# Side-chain variation at the interface of a minibinder and a DUF317 protein

## The starting design

The starting design was a helical minibinder of 74 residues, modelled against a DUF317 domain-containing protein from Streptomyces. All structures and outcomes described here were computed rather than measured.

Target sequence, possibly a single domain of the protein: MQDPRPVDLAARPDLAAALDAVNRDLAATLPEAGPMRLMWTPSDDEDIPDQYHAALPDDRWHAGVQDPDAACIAEAAQETVQAVLWHVWPVRLEHRTGVHARAEADERAVWWCRVGEGHVLCEVGELAQTLPGKQRRALRRKERRREG

Starting binder sequence: SEEEDERRQFEELRRILERLRRTRSPKTARELRGAFFKFVHDNDINFEKLAREVSDDPDLKEFGEEYIKEVERQ

The binder lay across a site made largely of loops. Its Leu17, Leu20, Arg33, Phe36, Phe37 and Phe63, drawn from helices 1, 2 and 4, gathered around target Trp86. Nearby, binder Arg30 rested on target Ala83, while helix 4 ran past target His87, Val88, Val91 and Leu93. Binder Phe47 and Glu48, on helix 3, met target Arg96, and binder His41 and Asp44 reached target His100.

Each step below was compared with the baseline, the best design up to that point, and its mutations were carried forward only if they improved on it.

## Around target Trp86

The first step combined L17A in helix 1 with F36E in helix 2. Both original side chains lay against target Trp86. Modelled binding fell relative to the starting design, which remained the baseline. The variant could not be placed reliably on the target. Shortening a leucine and introducing a carboxylate probably spoiled the nonpolar surroundings of the indole ring, although the two effects could not be separated.

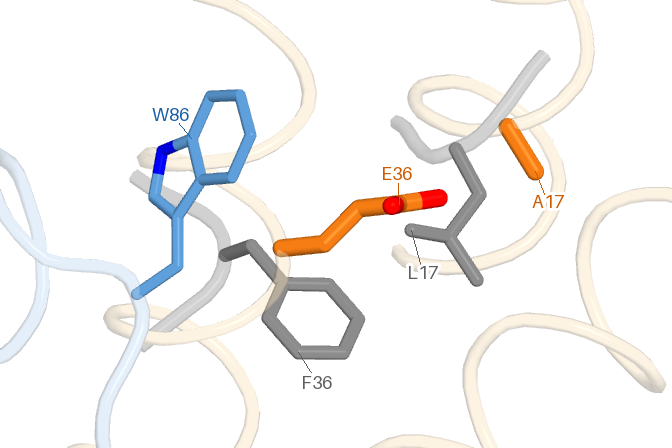
L17A and F36E beside target Trp86, with old side chains in gray, new ones in orange and the target in blue. These views use one predicted model apiece and draw its polar contacts as dashes; the description keeps to bonds found in a majority of the models.

The second step paired I45Q with F63L. Binder Ile45, in a loop, only grazed target Arg96 and Thr97, whereas Phe63 of helix 4 pressed on target Trp86. When the pair was modelled, the complex was destabilized, and the variant was set aside. No dependable binding arrangement emerged, so the contacts could not show which mutation was responsible.

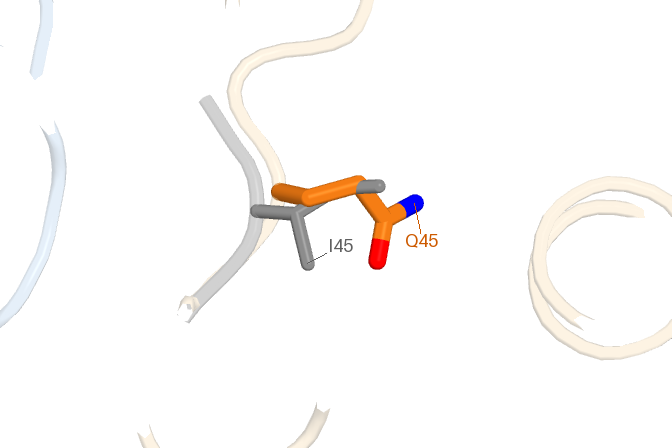
The I45Q site on the binder, with no target residue near enough to be drawn.

## The flanks at target Arg96 and Ala83

The third step introduced F47L and E70N. Binder Phe47 contacted target Val88, Arg96 and Thr97 and shared a backbone hydrogen bond with that arginine, while Glu70 of helix 4 hydrogen-bonded to target His87. Carrying both mutations, the binder was predicted to bind much like the baseline, and neither was kept. Leu47 preserved the old contacts and added target Val91, and Asn70 leaned on target His87 while bonding to the backbone of target Trp86. Binder Gln74 gained a hydrogen bond to the backbone of target Val91, but binder Glu48 lost its salt bridge to target Arg96. These gains and losses may have cancelled.

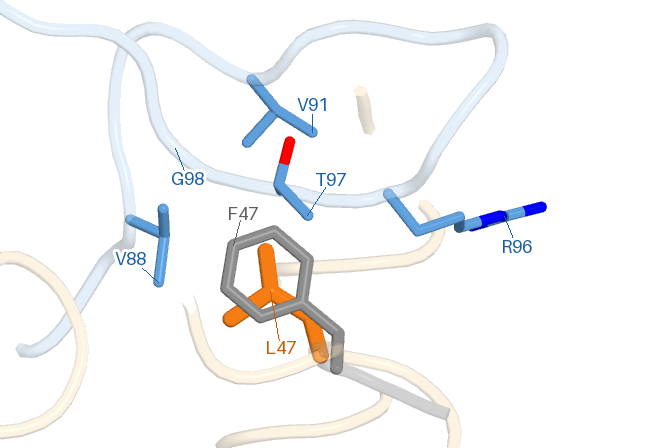
F47L among target Val88, Val91, Arg96, Thr97 and Gly98.

The fourth step, R30Q, replaced the helix 2 arginine that rested on target Ala83. With glutamine in place, the binder was predicted to bind better, and this variant became the baseline. Gln30 hydrogen-bonded to target His62 and to the backbone of target Trp61, and it packed against target His62, Ala83 and Val84. A shorter, neutral amide, able both to donate and to accept hydrogen bonds, apparently suited this polar patch better than arginine did.

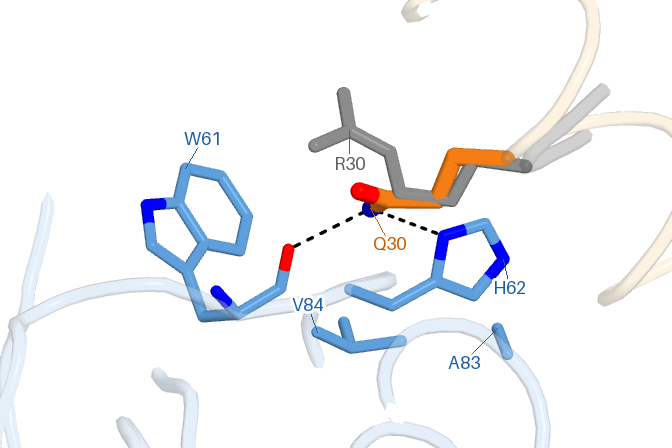
R30Q with target Trp61, His62, Ala83 and Val84.

The fifth step made F47L alone, where the binder's ring now touched target Val88, Arg96, Thr97 and Gly98. The mutation left predicted binding about as it was and was not retained. Leu47 no longer reached target Val88 or Gly98, but it kept the other packing and the backbone hydrogen bond. An aromatic ring therefore seemed dispensable here, at least in this background.

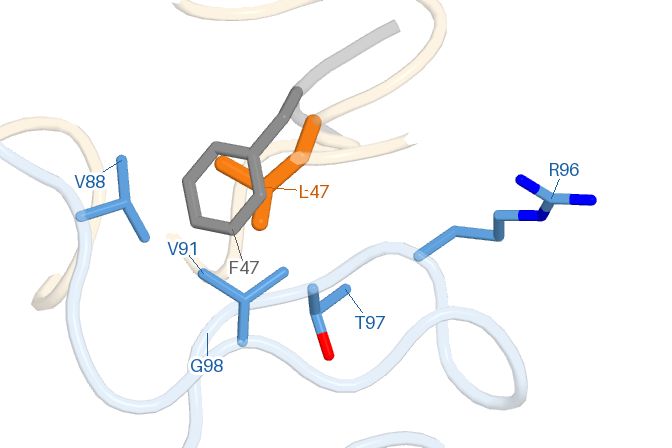
F47L beside target Val88, Val91 and the segment from Arg96 to Gly98.

## From target Gln82 to Val88

The sixth step, F37I, altered a helix 2 residue lying against target Gln82, Trp86 and Val88. According to the structural model, binding decreased, so the baseline stood. Ile37 still met target Gln82 and Trp86 but lost Val88, and binder Arg33 lost a hydrogen bond to the backbone of target Ala83. The β-branched side chain may have fitted awkwardly, giving up packing with nothing gained in return.

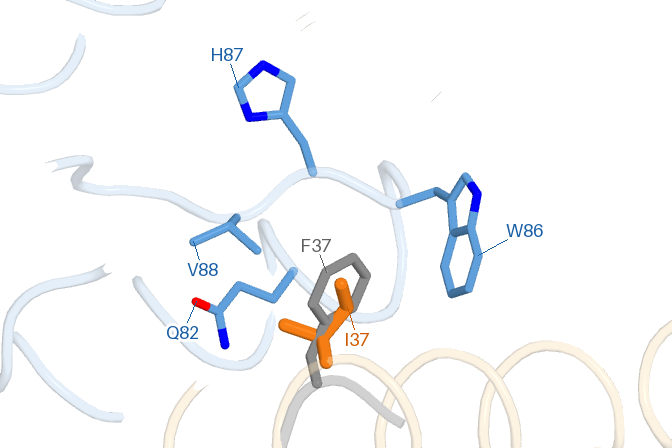
F37I facing target Gln82, Trp86, His87 and Val88.

The seventh step combined F37A with F63L, removing that same ring along with the helix 4 ring that touched target Trp86. Per the model, binding rose sharply, and both mutations joined R30Q in the baseline. Ala37 touched only target Gln82, and the backbone of Leu63 hydrogen-bonded to target Trp86. Binder Tyr67 gained packing on target Gln82 and a backbone-to-backbone hydrogen bond with target Val88.

The smaller side chains plausibly let helix 4 settle more closely against the target loop, using room that isoleucine at position 37 had not provided. Neither mutation could be credited alone, and F63L had also been part of the unfavorable pair in the second step.

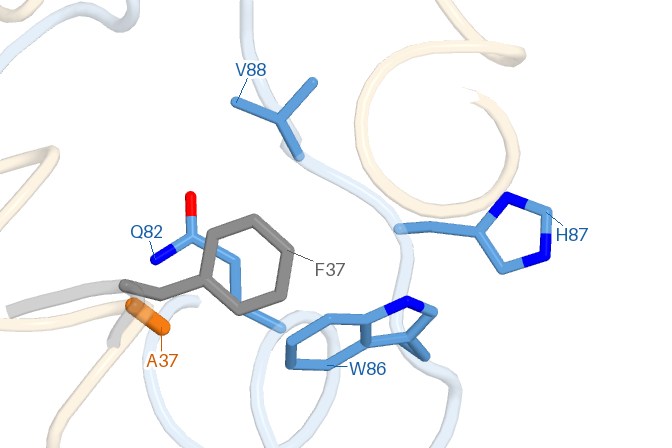
F37A facing target Gln82, Trp86, His87 and Val88.

The eighth step placed E66K and R73N in helix 4. Glu66 only brushed target Trp86, and Arg73, which had paired with target Glu32 at the start, had no persistent partner in this baseline. The modelled complex was greatly destabilized, and both mutations were dropped. Lys66 packed on target Trp86, while Asn73 found no lasting contact. Binder His41 gained contacts, but those newly made by binder Leu63 and Tyr67 disappeared. The changes in charge may have shifted the seating of the helix.

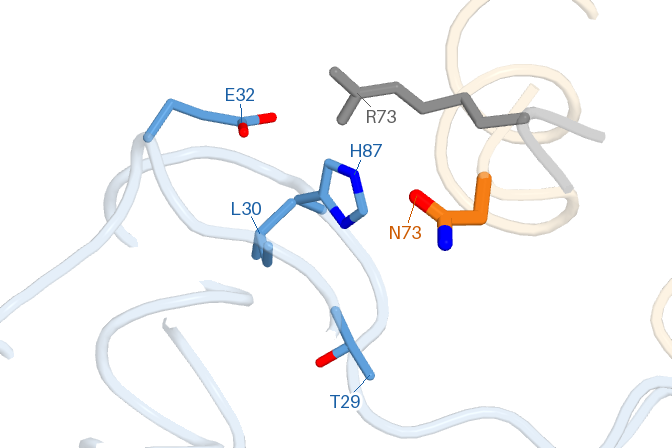
R73N with target Thr29, Leu30, Glu32 and His87.

The ninth step joined F47L to Y67I. Binder Phe47 lay on target Val88, Val91, Arg96 and Thr97, and binder Tyr67 spanned target Gln82, Trp86, His87 and Val88. Carrying this pair, the binder was predicted to bind far worse than the baseline, which was retained. Leu47 kept most of the old contacts, but Ile67 made none consistently, and binder Leu63 lost its hydrogen bond. New contacts elsewhere did not compensate. Since F47L had been neutral in an earlier background, losing the tyrosine was the likelier cause.

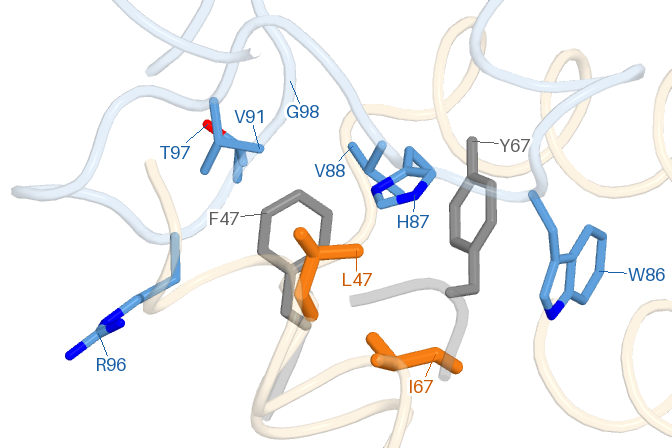
F47L and Y67I with target Trp86, His87, Val88, Val91, Arg96 and Thr97.

The tenth step, F36H, changed a helix 2 ring that rested on target Trp86. With histidine in place, expected binding was much weaker, and phenylalanine was kept. His36 still touched the indole, but binder Leu63 exchanged its hydrogen bond to that residue for packing, and binder Tyr67 lost target Gln82. The position seemed to need hydrophobic bulk that a smaller, polar ring could not supply, consistent with the earlier variant containing F36E.

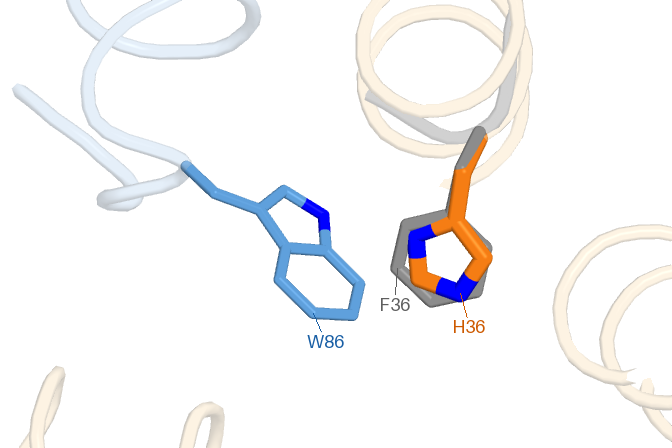
F36H next to target Trp86.

The eleventh step made Y67L alone, replacing the tyrosine that contacted target Gln82 and Trp86 through Val88. Its computed effect was to weaken binding severely, and it was discarded. The prediction gave no trustworthy placement from which to read new contacts. Leucine presumably lacked the reach and flat surface needed to lie along this stretch of the target.

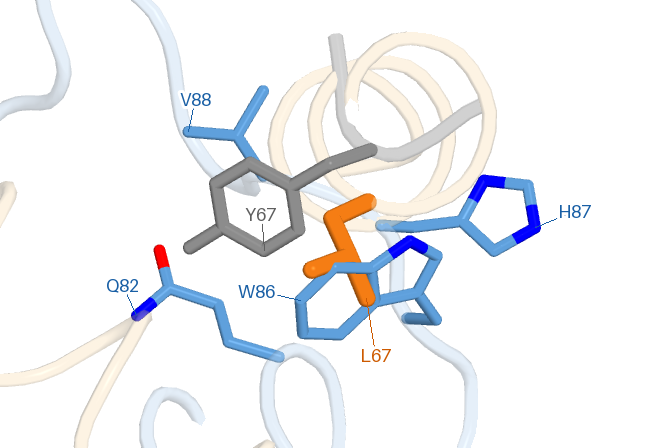
Y67L laid onto the earlier design's pose, with target Gln82, Trp86, His87 and Val88.

## Charged contacts and the target Arg96 loop

The twelfth step, D44G, removed a loop side chain that hydrogen-bonded to target His100 and formed a salt bridge with target Arg114. According to the model, binding decreased, and the aspartate stayed. Gly44 made only glancing contact with target Arg114, and binder Tyr67 lost its packing on target Gln82. The missing carboxylate was the simplest explanation, although glycine may also have loosened the loop.

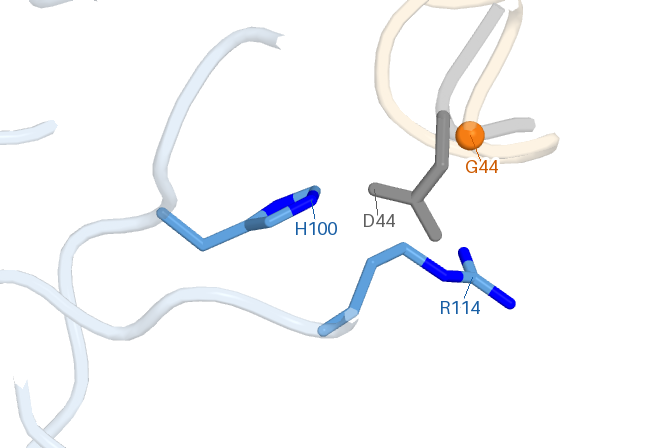
D44G with target His100 and Arg114.

The thirteenth step, R33I, replaced a helix 2 arginine lying across target Ala83 and Trp86. Modelled binding dropped far below the baseline, and the mutation was rejected. Ile33 retained only target Trp86. Despite gains elsewhere, binder Gln30 lost its hydrogen bond to target His62, binder Leu63 lost its bond to target Trp86, and binder Tyr67 left target Gln82. The long arginine probably served as a packing surface that a short, branched residue could not reproduce.

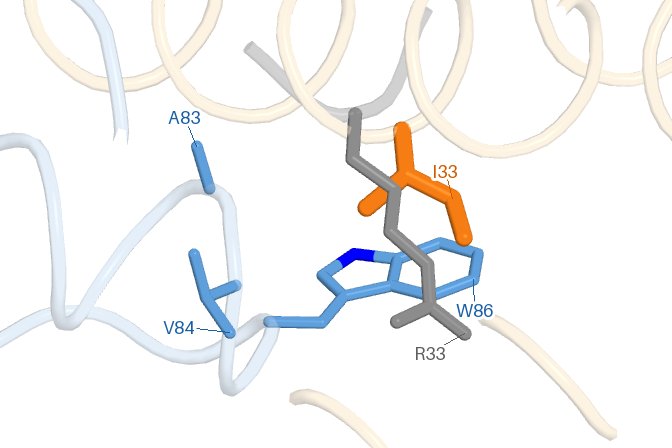
R33I beside target Ala83, Val84 and Trp86.

The fourteenth step, F47Y, added a hydroxyl to the ring that sat among target Val88, Val91, Arg96 and Thr97. When it was modelled, the complex was destabilized, so phenylalanine remained. Tyr47 kept the backbone hydrogen bond but lost target Val88. Leucine had lost that contact without penalty in the fifth step, so the cost more likely came from accommodating a longer side chain with a polar tip.

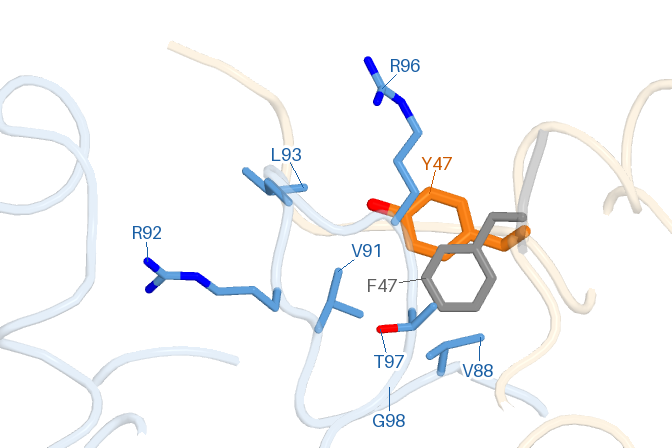
F47Y among target Val88, Val91, Leu93, Arg96 and Thr97.

## Binder helices 4 and 1

The fifteenth step, L63Y, changed the residue whose backbone hydrogen-bonded to target Trp86. Carrying tyrosine, the binder was predicted to bind less well than the baseline, which kept its leucine. The hydrogen bond survived, but binder Tyr67 no longer packed on target Gln82. That contact had also been absent with phenylalanine at positions 37 and 63, suggesting that a ring here might hinder the close approach of helix 4.

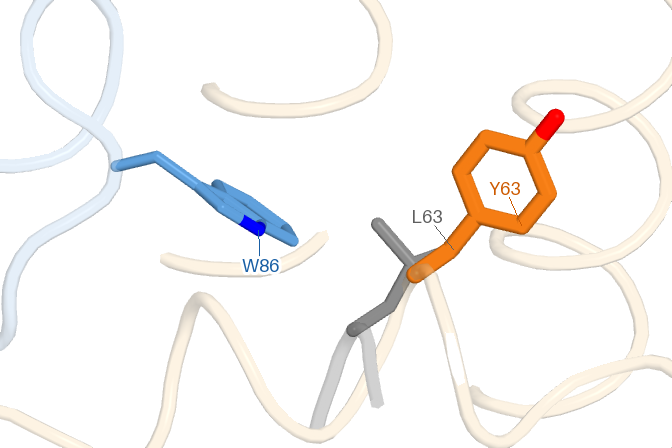
L63Y next to target Trp86.

The sixteenth step combined Y67Q and V71I. Binder Tyr67 covered target Gln82 and Trp86 through Val88, and Val71, a helical turn away, touched target Val91 and Leu93. With both mutations in place, expected binding was far poorer, and neither was adopted. Gln67 merely skimmed target His87 and Val88, Ile71 moved onto target Arg96, and binder Leu63 lost its hydrogen bond. The other variants at position 67 pointed to the missing ring, though V71I may have contributed.

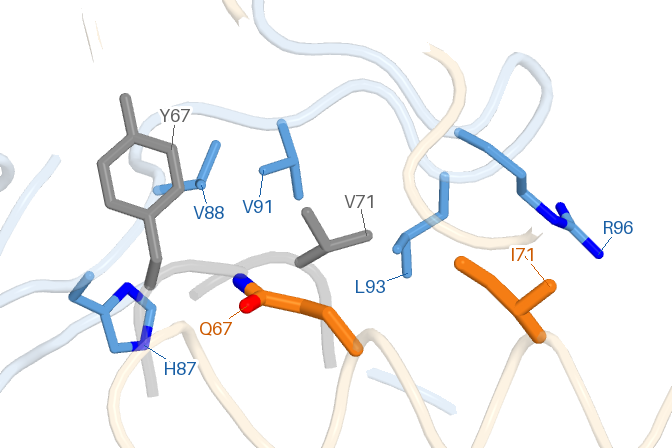
Y67Q and V71I, with the old binder laid onto the new pose, beside target His87, Val88, Val91, Leu93 and Arg96.

The seventeenth step, Y67W, put a larger aromatic group where tyrosine met target Gln82, Trp86, His87 and Val88. Its predicted effect was to weaken binding, and the baseline was unchanged. Trp67 kept all of those partners and the backbone hydrogen bond to target Val88, so the contacts did not explain the decline. The penalty was milder than for leucine, in keeping with a preference for an aromatic residue.

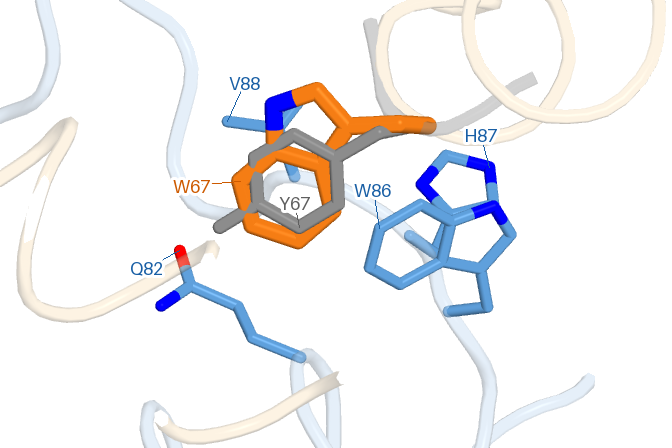
Y67W against target Gln82, Trp86, His87 and Val88.

The eighteenth step, L20A, shortened a helix 1 side chain that packed against target Trp86. According to the structural model, binding decreased greatly, and the mutation was not kept. Ala20 had no stable contact with the target. Binder Gln74 gained contacts, but binder Arg33 lost target Ala83, and binder Tyr67 lost target Gln82 and His87. A gap beside the indole probably unsettled the neighboring packing.

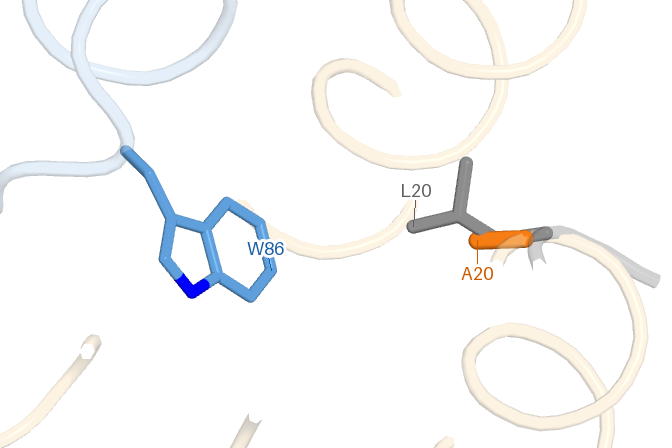
L20A next to target Trp86.

## The preferred design and the requirements of the site

The best design in the series came from the seventh step. It carried R30Q, F37A and F63L and was predicted to bind far better than the starting design.

Final binder sequence: SEEEDERRQFEELRRILERLRRTRSPKTAQELRGAFAKFVHDNDINFEKLAREVSDDPDLKELGEEYIKEVERQ

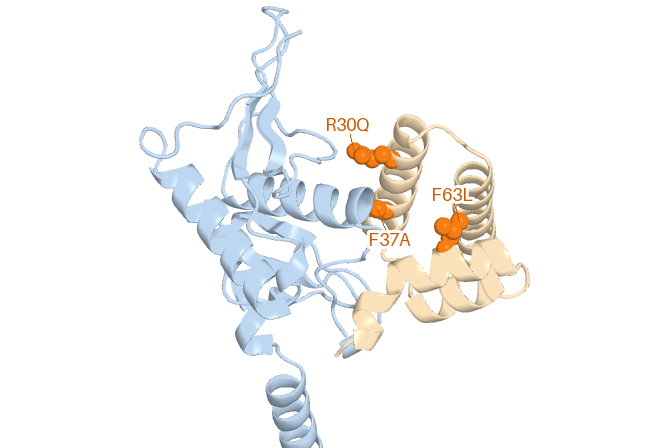
The whole final complex, with the target in pale blue, the binder in pale orange and the side chains changed by R30Q, F37A and F63L as orange spheres.

The predictions favor a binder that surrounds target Trp86 with nonpolar surface, supplied by its Leu17, Leu20, Phe36 and the long side chain of Arg33. They also favor an aromatic residue at binder position 67, with tyrosine the best of those tried, lying along target Gln82 and Trp86 through Val88. Alanine at 37 together with leucine at 63 appears to make room for that arrangement. Toward the edges, the preferred binder residues are glutamine at 30 for target Trp61 and His62, aspartate at 44 for target His100 and Arg114, and a nonpolar residue at 47, where leucine matched phenylalanine in the earlier backgrounds.

On the binder, the predictions argue against shortening Leu20, making position 36 polar, placing isoleucine at 33 or 37, removing the carboxylate at 44, putting tyrosine at 47 or 63, and giving up the ring at 67. They also disfavor E66K with R73N, a pair that was costly even though the original residues had little contact with the target in that baseline.